# Fitting an antibody to an acidic helix and a neighbouring strand

This site on a Desulfuromonadia ribonucleoside-diphosphate reductase posed a mixed chemical problem. A helix studded with carboxylates lay beside a β-strand offering backbone hydrogen bonds and small hydrophobic patches. An antibody covering both had to compensate for the water it stripped from those polar groups.

Target sequence: MTERKRPAALRGTTVALETNCGKLYVTVNRDPDTGLPVEVFCRFGKAGGCGSAVMDGLTRMITRGLLSGMDPQVVVRDLAGISCHLGAATCLDALAEAVALALDEGKGEDRCP

Starting Fv: VH: QVQLVQSGAEVKKPGSSVKVSCKASGGSISLGRISWVRQAPGQGLEWMGWIKPYSGKANYAQKFQGRVIITADESSNTAYMELNSLKSEDTAVYYCAKREPGLGSGGVIEAIGLFGIWGQGTMVTVSS VL: DIVLTQTPLSLPVSLGDQASISCRSSQSLVDSDGNNLLHWYLQKPGQSPKLLIYKASNRASGVPDRFSGSGSGTDFTLKISRVEAEDLGVYFCSQSLNQNTATFGAGTKLELK

Predicted structure:
Amino acid sequence: MTERKRPAALRGTTVALETNCGKLYVTVNRDPDTGLPVEVFCRFGKAGGCGSAVMDGLTRMITRGLLSGMDPQVVVRDLAGISCHLGAATCLDALAEAVALALDEGKGEDRCP
Amino acid sequence: QVQLVQSGAEVKKPGSSVKVSCKASGGSISLGRISWVRQAPGQGLEWMGWIKPYSGKANYAQKFQGRVIITADESSNTAYMELNSLKSEDTAVYYCAKREPGLGSGGVIEAIGLFGIWGQGTMVTVSS
Amino acid sequence: DIVLTQTPLSLPVSLGDQASISCRSSQSLVDSDGNNLLHWYLQKPGQSPKLLIYKASNRASGVPDRFSGSGSGTDFTLKISRVEAEDLGVYFCSQSLNQNTATFGAGTKLELK
Repeated sequence: MTERKRPAALRGTTVALETNCGKLYVTVNRDPDTGLPVEVFCRFGKAGGCGSAVMDGLTRMITRGLLSGMDPQVVVRDLAGISCHLGAATCLDALAEAVALALDEGKGEDRCP
Repeated sequence: QVQLVQSGAEVKKPGSSVKVSCKASGGSISLGRISWVRQAPGQGLEWMGWIKPYSGKANYAQKFQGRVIITADESSNTAYMELNSLKSEDTAVYYCAKREPGLGSGGVIEAIGLFGIWGQGTMVTVSS
Repeated sequence: DIVLTQTPLSLPVSLGDQASISCRSSQSLVDSDGNNLLHWYLQKPGQSPKLLIYKASNRASGVPDRFSGSGSGTDFTLKISRVEAEDLGVYFCSQSLNQNTATFGAGTKLELK
């Protein structure tokens, strides 16, 4: 299985989400030909807490999976429903929501030739 | 061209419950939050809560906490709002609303959303 | 939490007049990227609300350019350069800075003298 090269220019969706680690900004970039997510990265709105390195690693692995043909809906399914019983909104649910919103955005955009 | 179509008007007695449905067509309900907003006759808009259909997680305005239950059924592409222990002041038009794909896409999207798509409204009348 | 105060509550006009509606927030609505997260809706009689202006000054699709929004921080204004009959109804401001809740102003009714 060959990982495809990242296109030089991508359309992106950035979503702001509240999490137990602070406000998280998730960017989901889409393939200009398919409209499907191929790259995910994130940042916290203020200086990142203990979760910044973990989230960076996770989004790198998600990006590699997407570039290797992983279905973006798998990301939504697998990360949604991971919750903390202590009631905190998780950064994982935030990633799921951002990917879901990016899929929705891809359906609503006019595509370039 | 997502559309939200709501269930029909209802007349209820005080103390009873109402469940309003909101069915999406032209797009999946699962890809974003669905909010419920009500409007009493001659009054302003009052946000009641949202649901994330893909996970079933909901959040409610404090005024309605304990009386409102918002749910979604992905297989029928439908969200629901149930309001219990109805009082005469609950007489209102109830709307579902969601973000329109593409709206504000040149910048950061807030997950609560810009309500670009609204249902037609469901009148609920609570009277003796 | 965030309170939005609209003035006036009723604005009688003649067709062709300029109209100006104010929305004041109890807190700054500027996010970490400098965006003003204040939005305007119009609800015509017997209809659902419709988004007019998002992020203080951006017109939604299909909104005539006689509508303009301005302001920043806590003070925002919606202007209609020449009121037409189809502009009559109730105007609401709304904020999206809080990711868990939405709030609306009480509304301003634009009506004929």

All structures and outcomes here were computed, not measured. Numbering runs sequentially along each chain; antibody residues carry VH or VL, and unprefixed residues belong to the target. A script chose each round's mutations and applied them to the baseline, the best design so far.

Initially, VH Arg33, VH Lys52, VH Lys98 and VH Arg99 paired with the helix's acids, while CDR-H3 ran along the strand at Thr14 and Ala16.

## Round 1: VH P101Y / VL D33L

Against the baseline, the predicted binding of VH P101Y / VL D33L was judged worse. VH Pro101 had rested against Asp104; the tyrosine instead hydrogen-bonded to Glu97 and touched Leu101. VL Leu33 exchanged a salt bridge with Arg43 for contacts with Lys23, Gly45 and Lys46, a basic patch probably better suited to aspartate. The antibody also shifted, separating VH Arg33 from Glu97.

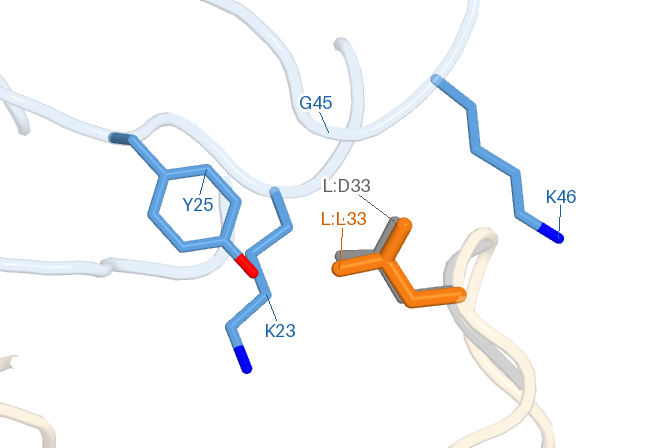
VL D33L near Lys23, Gly45 and Lys46, with the old binder overlaid on the new pose (old side chain gray, new orange, target blue). Each close-up shows one of several predicted models, with close polar atoms joined by dashes; the text counts only contacts that most of the models share.

## Round 2: VH K52Y / VL Q99F

The VH K52Y / VL Q99F form was predicted to grip the target less tightly. VH Lys52 had bridged Asp93 and Glu97, and VL Gln99 had lain against Glu18. The variant could not be placed reliably, but aromatic rings were plausibly poorer partners for these acids.

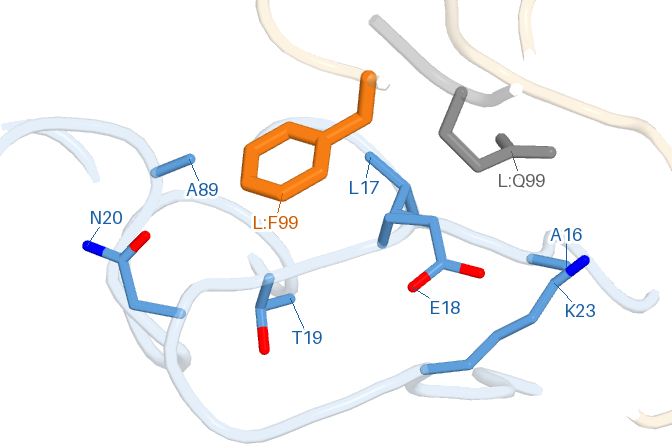
VL Q99F with Leu17, Glu18 and Thr19.

## Round 3: VH Y54F/V108G/I109F

Grafting VH Y54F/V108G/I109F onto the baseline left its modelled grip about unchanged. VH Phe54 kept the tyrosine's contacts with Val76, Ala80 and Glu97, suggesting that the hydroxyl was dispensable. VH Gly108 surrendered most of the valine's packing, while VH Phe109 took over Thr14 and Tyr25 but lost the isoleucine's backbone hydrogen bonds. New contacts, VH Ile112 with Leu17 and VL Asp31 with Lys23, may have compensated. Ties like this were not carried forward.

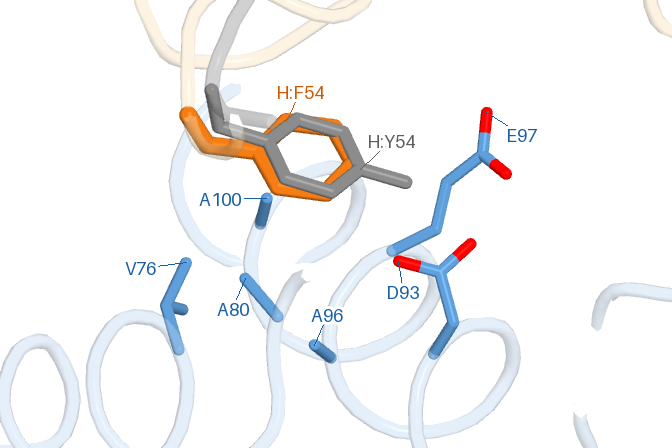
VH Y54F with Val76, Ala80 and Glu97.

## Round 4: VH R33V/E110L / VL D33K

VH R33V/E110L / VL D33K was expected to leave the antibody far less able to bind. No dependable complex emerged. The mutations removed the salt-bridge partners of Glu97 and Arg43, and VL Lys33 would have brought like charge toward the latter. VH Glu110 had only grazed the target, making those charge changes the likelier causes.

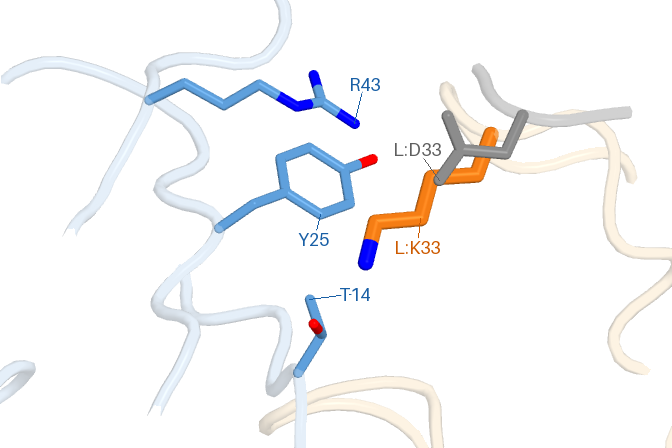
VL D33K overlaid on the earlier pose, with Thr14, Tyr25 and Arg43.

## Round 5: VH P101K/I109P / VL D33H

With VH P101K/I109P / VL D33H, predicted binding went down sharply. The new geometry was uncertain. VH Ile109 had paired its backbone with Thr14 and Ala16, and proline, lacking an amide hydrogen, cannot fully reproduce that pairing. Replacing the residues that met Asp104 and Arg43 may also have contributed.

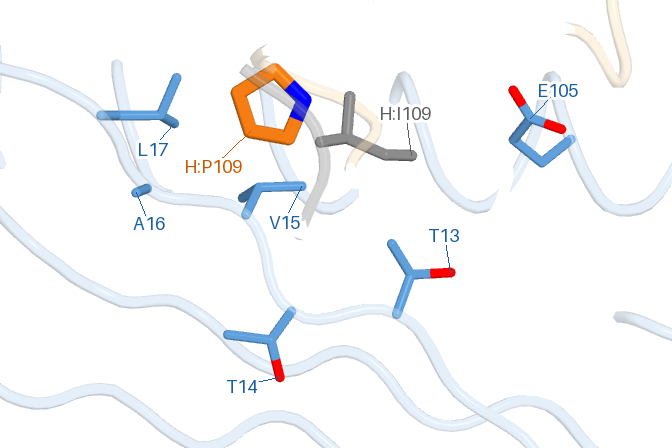
VH I109P with Thr14, Val15 and Ala16.

## Round 6: VH P101Y / VL L97W

The computed binding of VH P101Y / VL L97W roughly paralleled the baseline, which was retained. VH Tyr101 again left Asp104 for Glu97 and Leu101 as the antibody shifted. VL Leu97 had brushed Lys23, whereas the tryptophan found no lasting partner. This cast suspicion on VL D33L in round 1, although the tyrosine was never tested alone.

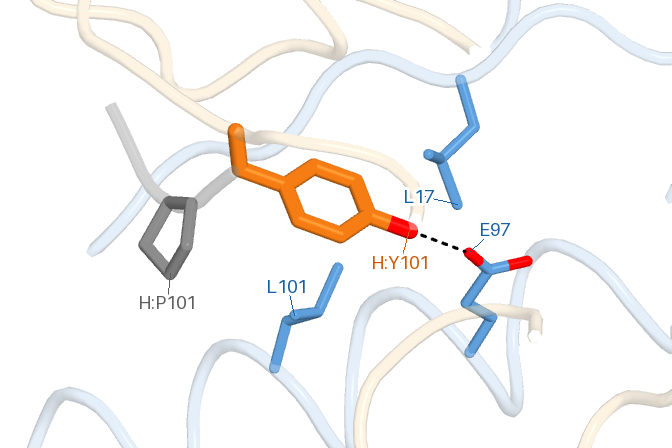
VH P101Y with Glu97 and Leu101, the old binder overlaid on the new pose.

## Round 7: VH R33L / VL D33L/L97P

Set against the baseline, VH R33L / VL D33L/L97P was judged far worse in predicted binding. Its placement was unresolved. Leucines could not replace the salt bridges to Glu97 and Arg43, and the proline might have distorted CDR-L3.

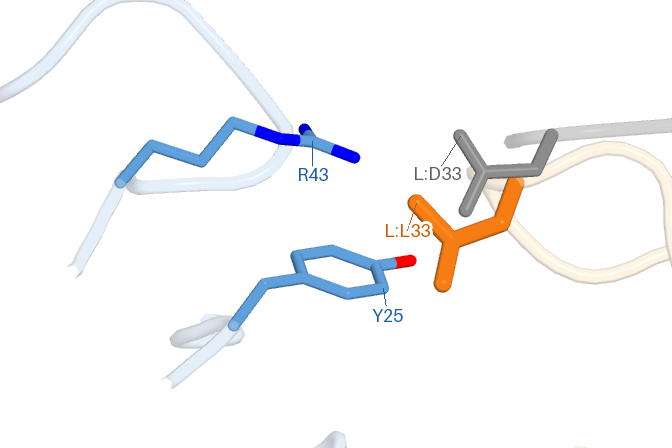
VL D33L overlaid on the earlier pose, with Tyr25 and Arg43.

## Round 8: VH L31N/I109L

The VH L31N/I109L form was modelled as gripping about as tightly as the baseline, and was not kept. VH Asn31 retained the leucine's contacts with Ala100 and Asp104, lost Leu103 and Lys107, and hydrogen-bonded to Gln73. VH Leu109 preserved both the isoleucine's packing and its backbone pairing, as befits a similar aliphatic residue.

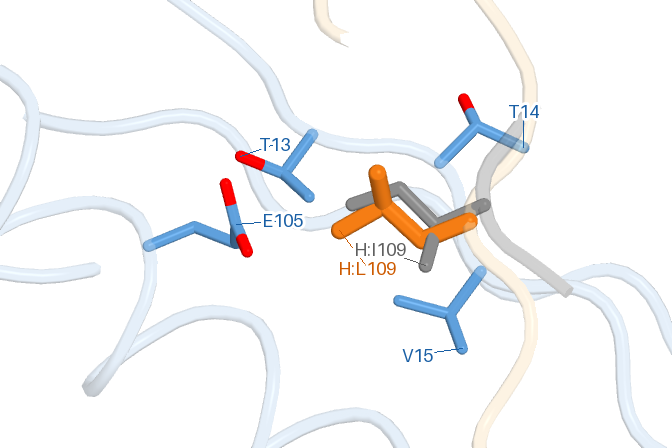
VH I109L with Thr13, Val15 and Glu105.

## Round 9: VH R33K/K57L

Introducing VH R33K/K57L left the predicted grip essentially unchanged, so the baseline stood. VH Lys33 kept the arginine's charge but lost its bridge to Glu97. VH Lys57 had skimmed Ala89; in a shifted complex, the leucine met Gly81, and VH Trp50 reached Ala88. That particular bridge therefore seemed replaceable.

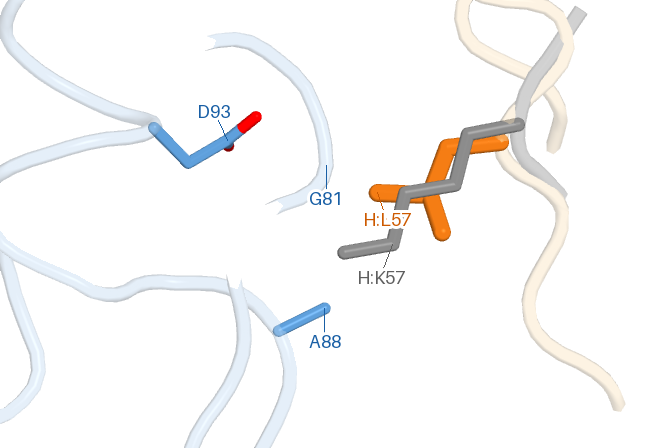
VH K57L with Gly81 and Ala88, the old binder overlaid on the new pose.

## Round 10: VH P101R / VL D33F

VH P101R / VL D33F was predicted to leave the antibody much less able to bind. Arginine might seem a natural partner for Asp104, but no trustworthy arrangement was found. Losing the proline's backbone restraint, or the bridge from VL Asp33 to Arg43, may have outweighed any attraction.

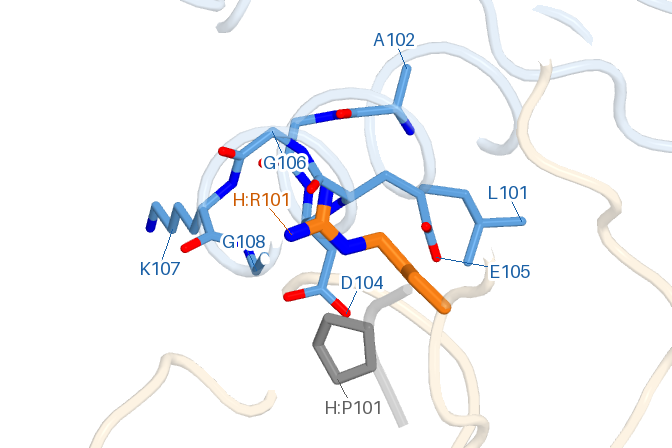
VH P101R overlaid on the earlier pose, with Asp104, Glu105 and Lys107.

## Round 11: VH L31D/R99S

With VH L31D/R99S, computed binding fell steeply. New contacts could not be assigned. VH Leu31 had sat against Ala100, Leu103 and Asp104, an unwelcoming place for a carboxylate, and VH Arg99 had paired with Glu105. Both mutations presumably worsened the charge match to the helix.

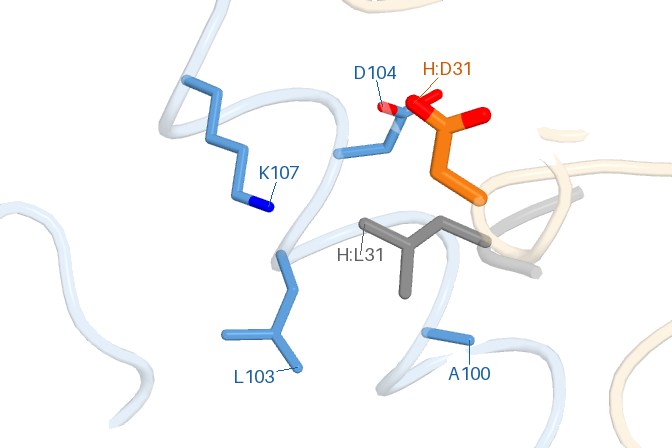
VH L31D overlaid on the earlier pose, with Ala100, Leu103 and Asp104.

## Round 12: VH R33S/G107D/V108A

In predicted binding, VH R33S/G107D/V108A greatly underperformed the baseline. With no reliable model, only the old contacts offered clues. Serine removed a positive charge facing Glu97, aspartate replaced a flexible glycine beside Thr14, and alanine offered less surface to Thr14, Ala16 and Tyr25.

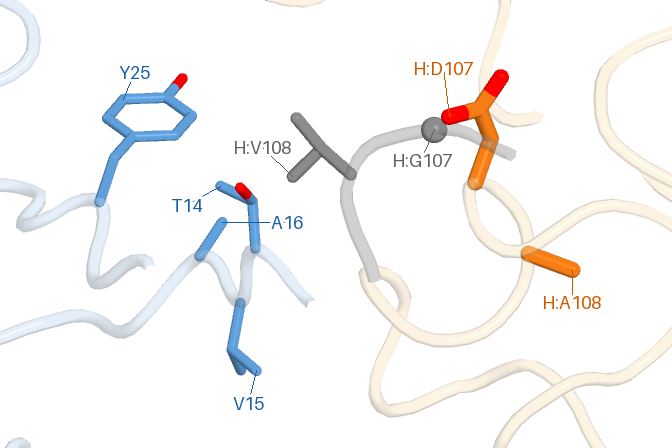
VH G107D/V108A overlaid on the earlier pose, with Thr14, Ala16 and Tyr25.

## Round 13: VH R99A/S105T

Compared with the baseline, VH R99A/S105T was judged far worse in computed binding. The antibody's position was again uncertain. VH S105T was a conservative change at the fringe of the interface, so losing VH Arg99 and its bridge to Glu105 was the likelier cause, consistent with round 11.

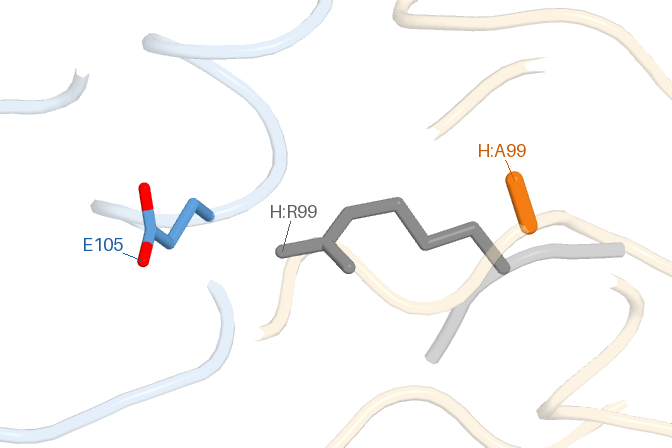
VH R99A with Glu105.

## Round 14: VH L31W/V108D/A111W

The VH L31W/V108D/A111W form was predicted to hold the target less tightly. VH Trp31 touched Leu101 and hydrogen-bonded to Asp104, giving up the leucine's other contacts. VH Asp108 kept only Thr14, and VH Trp111 traded packing against Leu17 for a backbone bond to Ala16. The antibody moved, perhaps to accommodate the larger rings, and Glu97 lost its bridges to VH Arg33 and VH Lys52.

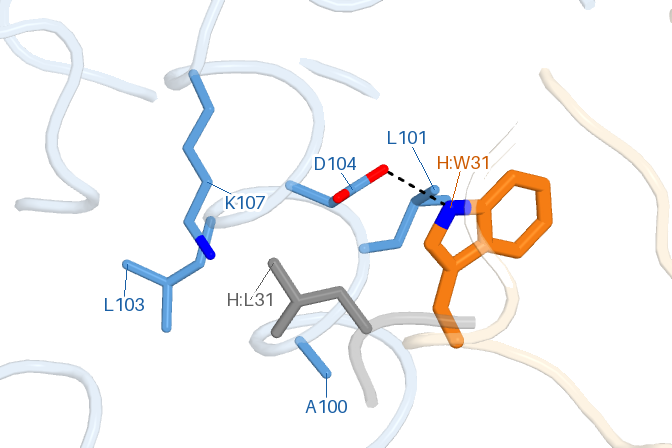
VH L31W with Ala100, Leu101 and Asp104.

## Round 15: VH V108E/I109M

Grafting VH V108E/I109M onto the baseline loosened its modelled grip. VH Glu108 kept only Tyr25 among the valine's partners. VH Met109 reached Leu101 and remained bonded to Ala16, but lost the backbone bond to Thr14. As in round 14, a carboxylate seemed a poor substitute for valine against the strand.

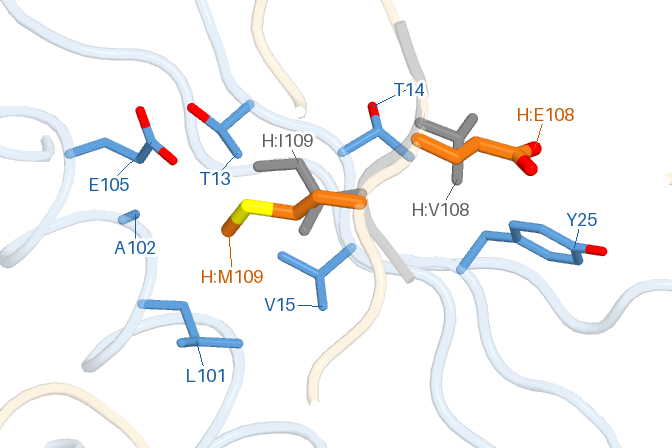
VH V108E/I109M with Thr14, Val15, Tyr25 and Leu101.

## Round 16: VH E100R / VL A102V

VH E100R / VL A102V was predicted to leave the antibody better able to bind, and became the baseline. VH Arg100, like the glutamate before it, only brushed Glu105, and neither residue at VL 102 engaged the target steadily. Reversing a negative charge near the acidic helix plausibly helped at a distance, although the valine's share could not be separated. Elsewhere, VL Asp33 gained a bridge to Lys23, and VL Ser32 lost its hydrogen bond to Tyr25.

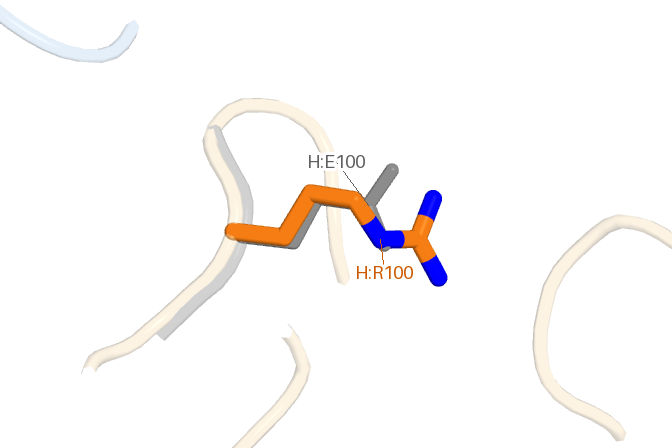
VH E100R, with no target residue near enough to draw.

## Round 17: VH I34V/E110D/G113L

With VH I34V/E110D/G113L added to the new baseline, predicted binding went up, and the mutations were kept. VH 34 and VH 113 made no persistent target contact before or after, and VH Asp110 merely grazed Ala16, as the glutamate had. VH Pro101 gained contact with Glu105, while VH Lys98 lost its bridge to Asp104. These contacts did not explain the gain; altered support for CDR-H3 was one possibility.

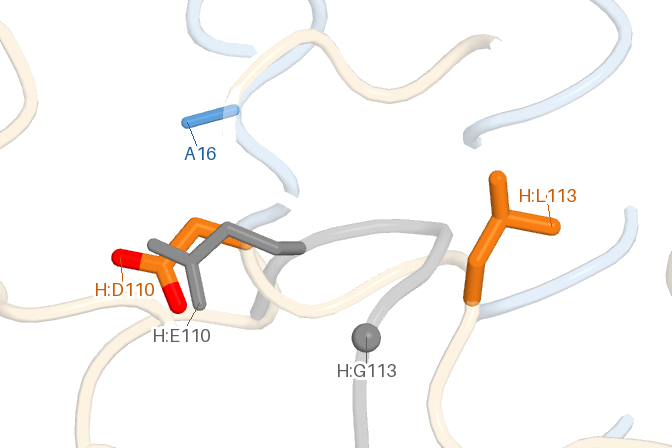
VH E110D/G113L with Ala16.

## The resulting design: VH I34V/E100R/E110D/G113L / VL A102V

The best design combined rounds 16 and 17. Its predicted binding was far better than that of the starting Fv, and its interface was modelled with confidence.

Final Fv: VH: QVQLVQSGAEVKKPGSSVKVSCKASGGSISLGRVSWVRQAPGQGLEWMGWIKPYSGKANYAQKFQGRVIITADESSNTAYMELNSLKSEDTAVYYCAKRRPGLGSGGVIDAILLFGIWGQGTMVTVSS VL: DIVLTQTPLSLPVSLGDQASISCRSSQSLVDSDGNNLLHWYLQKPGQSPKLLIYKASNRASGVPDRFSGSGSGTDFTLKISRVEAEDLGVYFCSQSLNQNTVTFGAGTKLELK

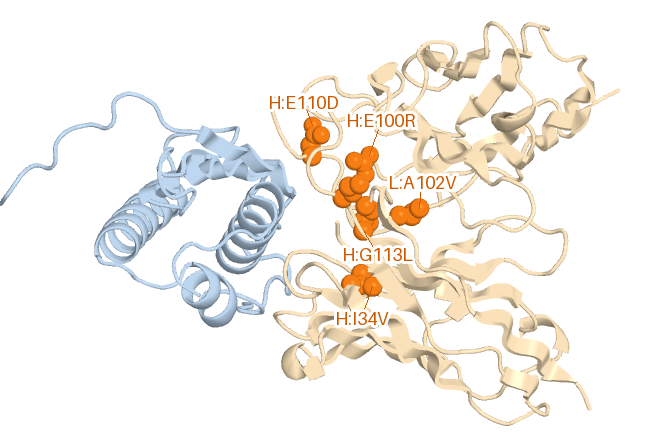
The whole final complex, target pale blue and antibody pale orange, with side chains that differ from the start as orange spheres.

## What this target wants

Opposite the helix, the predictions favored positive charge: VH Arg99 at Glu105, VH Lys52 at Asp93 and Glu97, and a basic residue at VH 33, even though its bridge could be spared. Around these, they accepted an aromatic ring at VH 54 and leucine or asparagine at VH 31.

Along the strand, they favored a small, uncharged residue at VH 108 and isoleucine or leucine at VH 109 to preserve backbone pairing, although a glycine and phenylalanine pair fared similarly. Near Lys23 and Arg43 they favored VL Asp33, since every variant replacing it fared worse.

Because mutations always came in groups, these preferences remain inferences. The predictions argued against stripping the charged partners, placing acids at VH 31 or VH 108, or putting proline at VH 109. They favored keeping the main contact residues and adjusting those behind and beside them, chiefly in CDR-H3.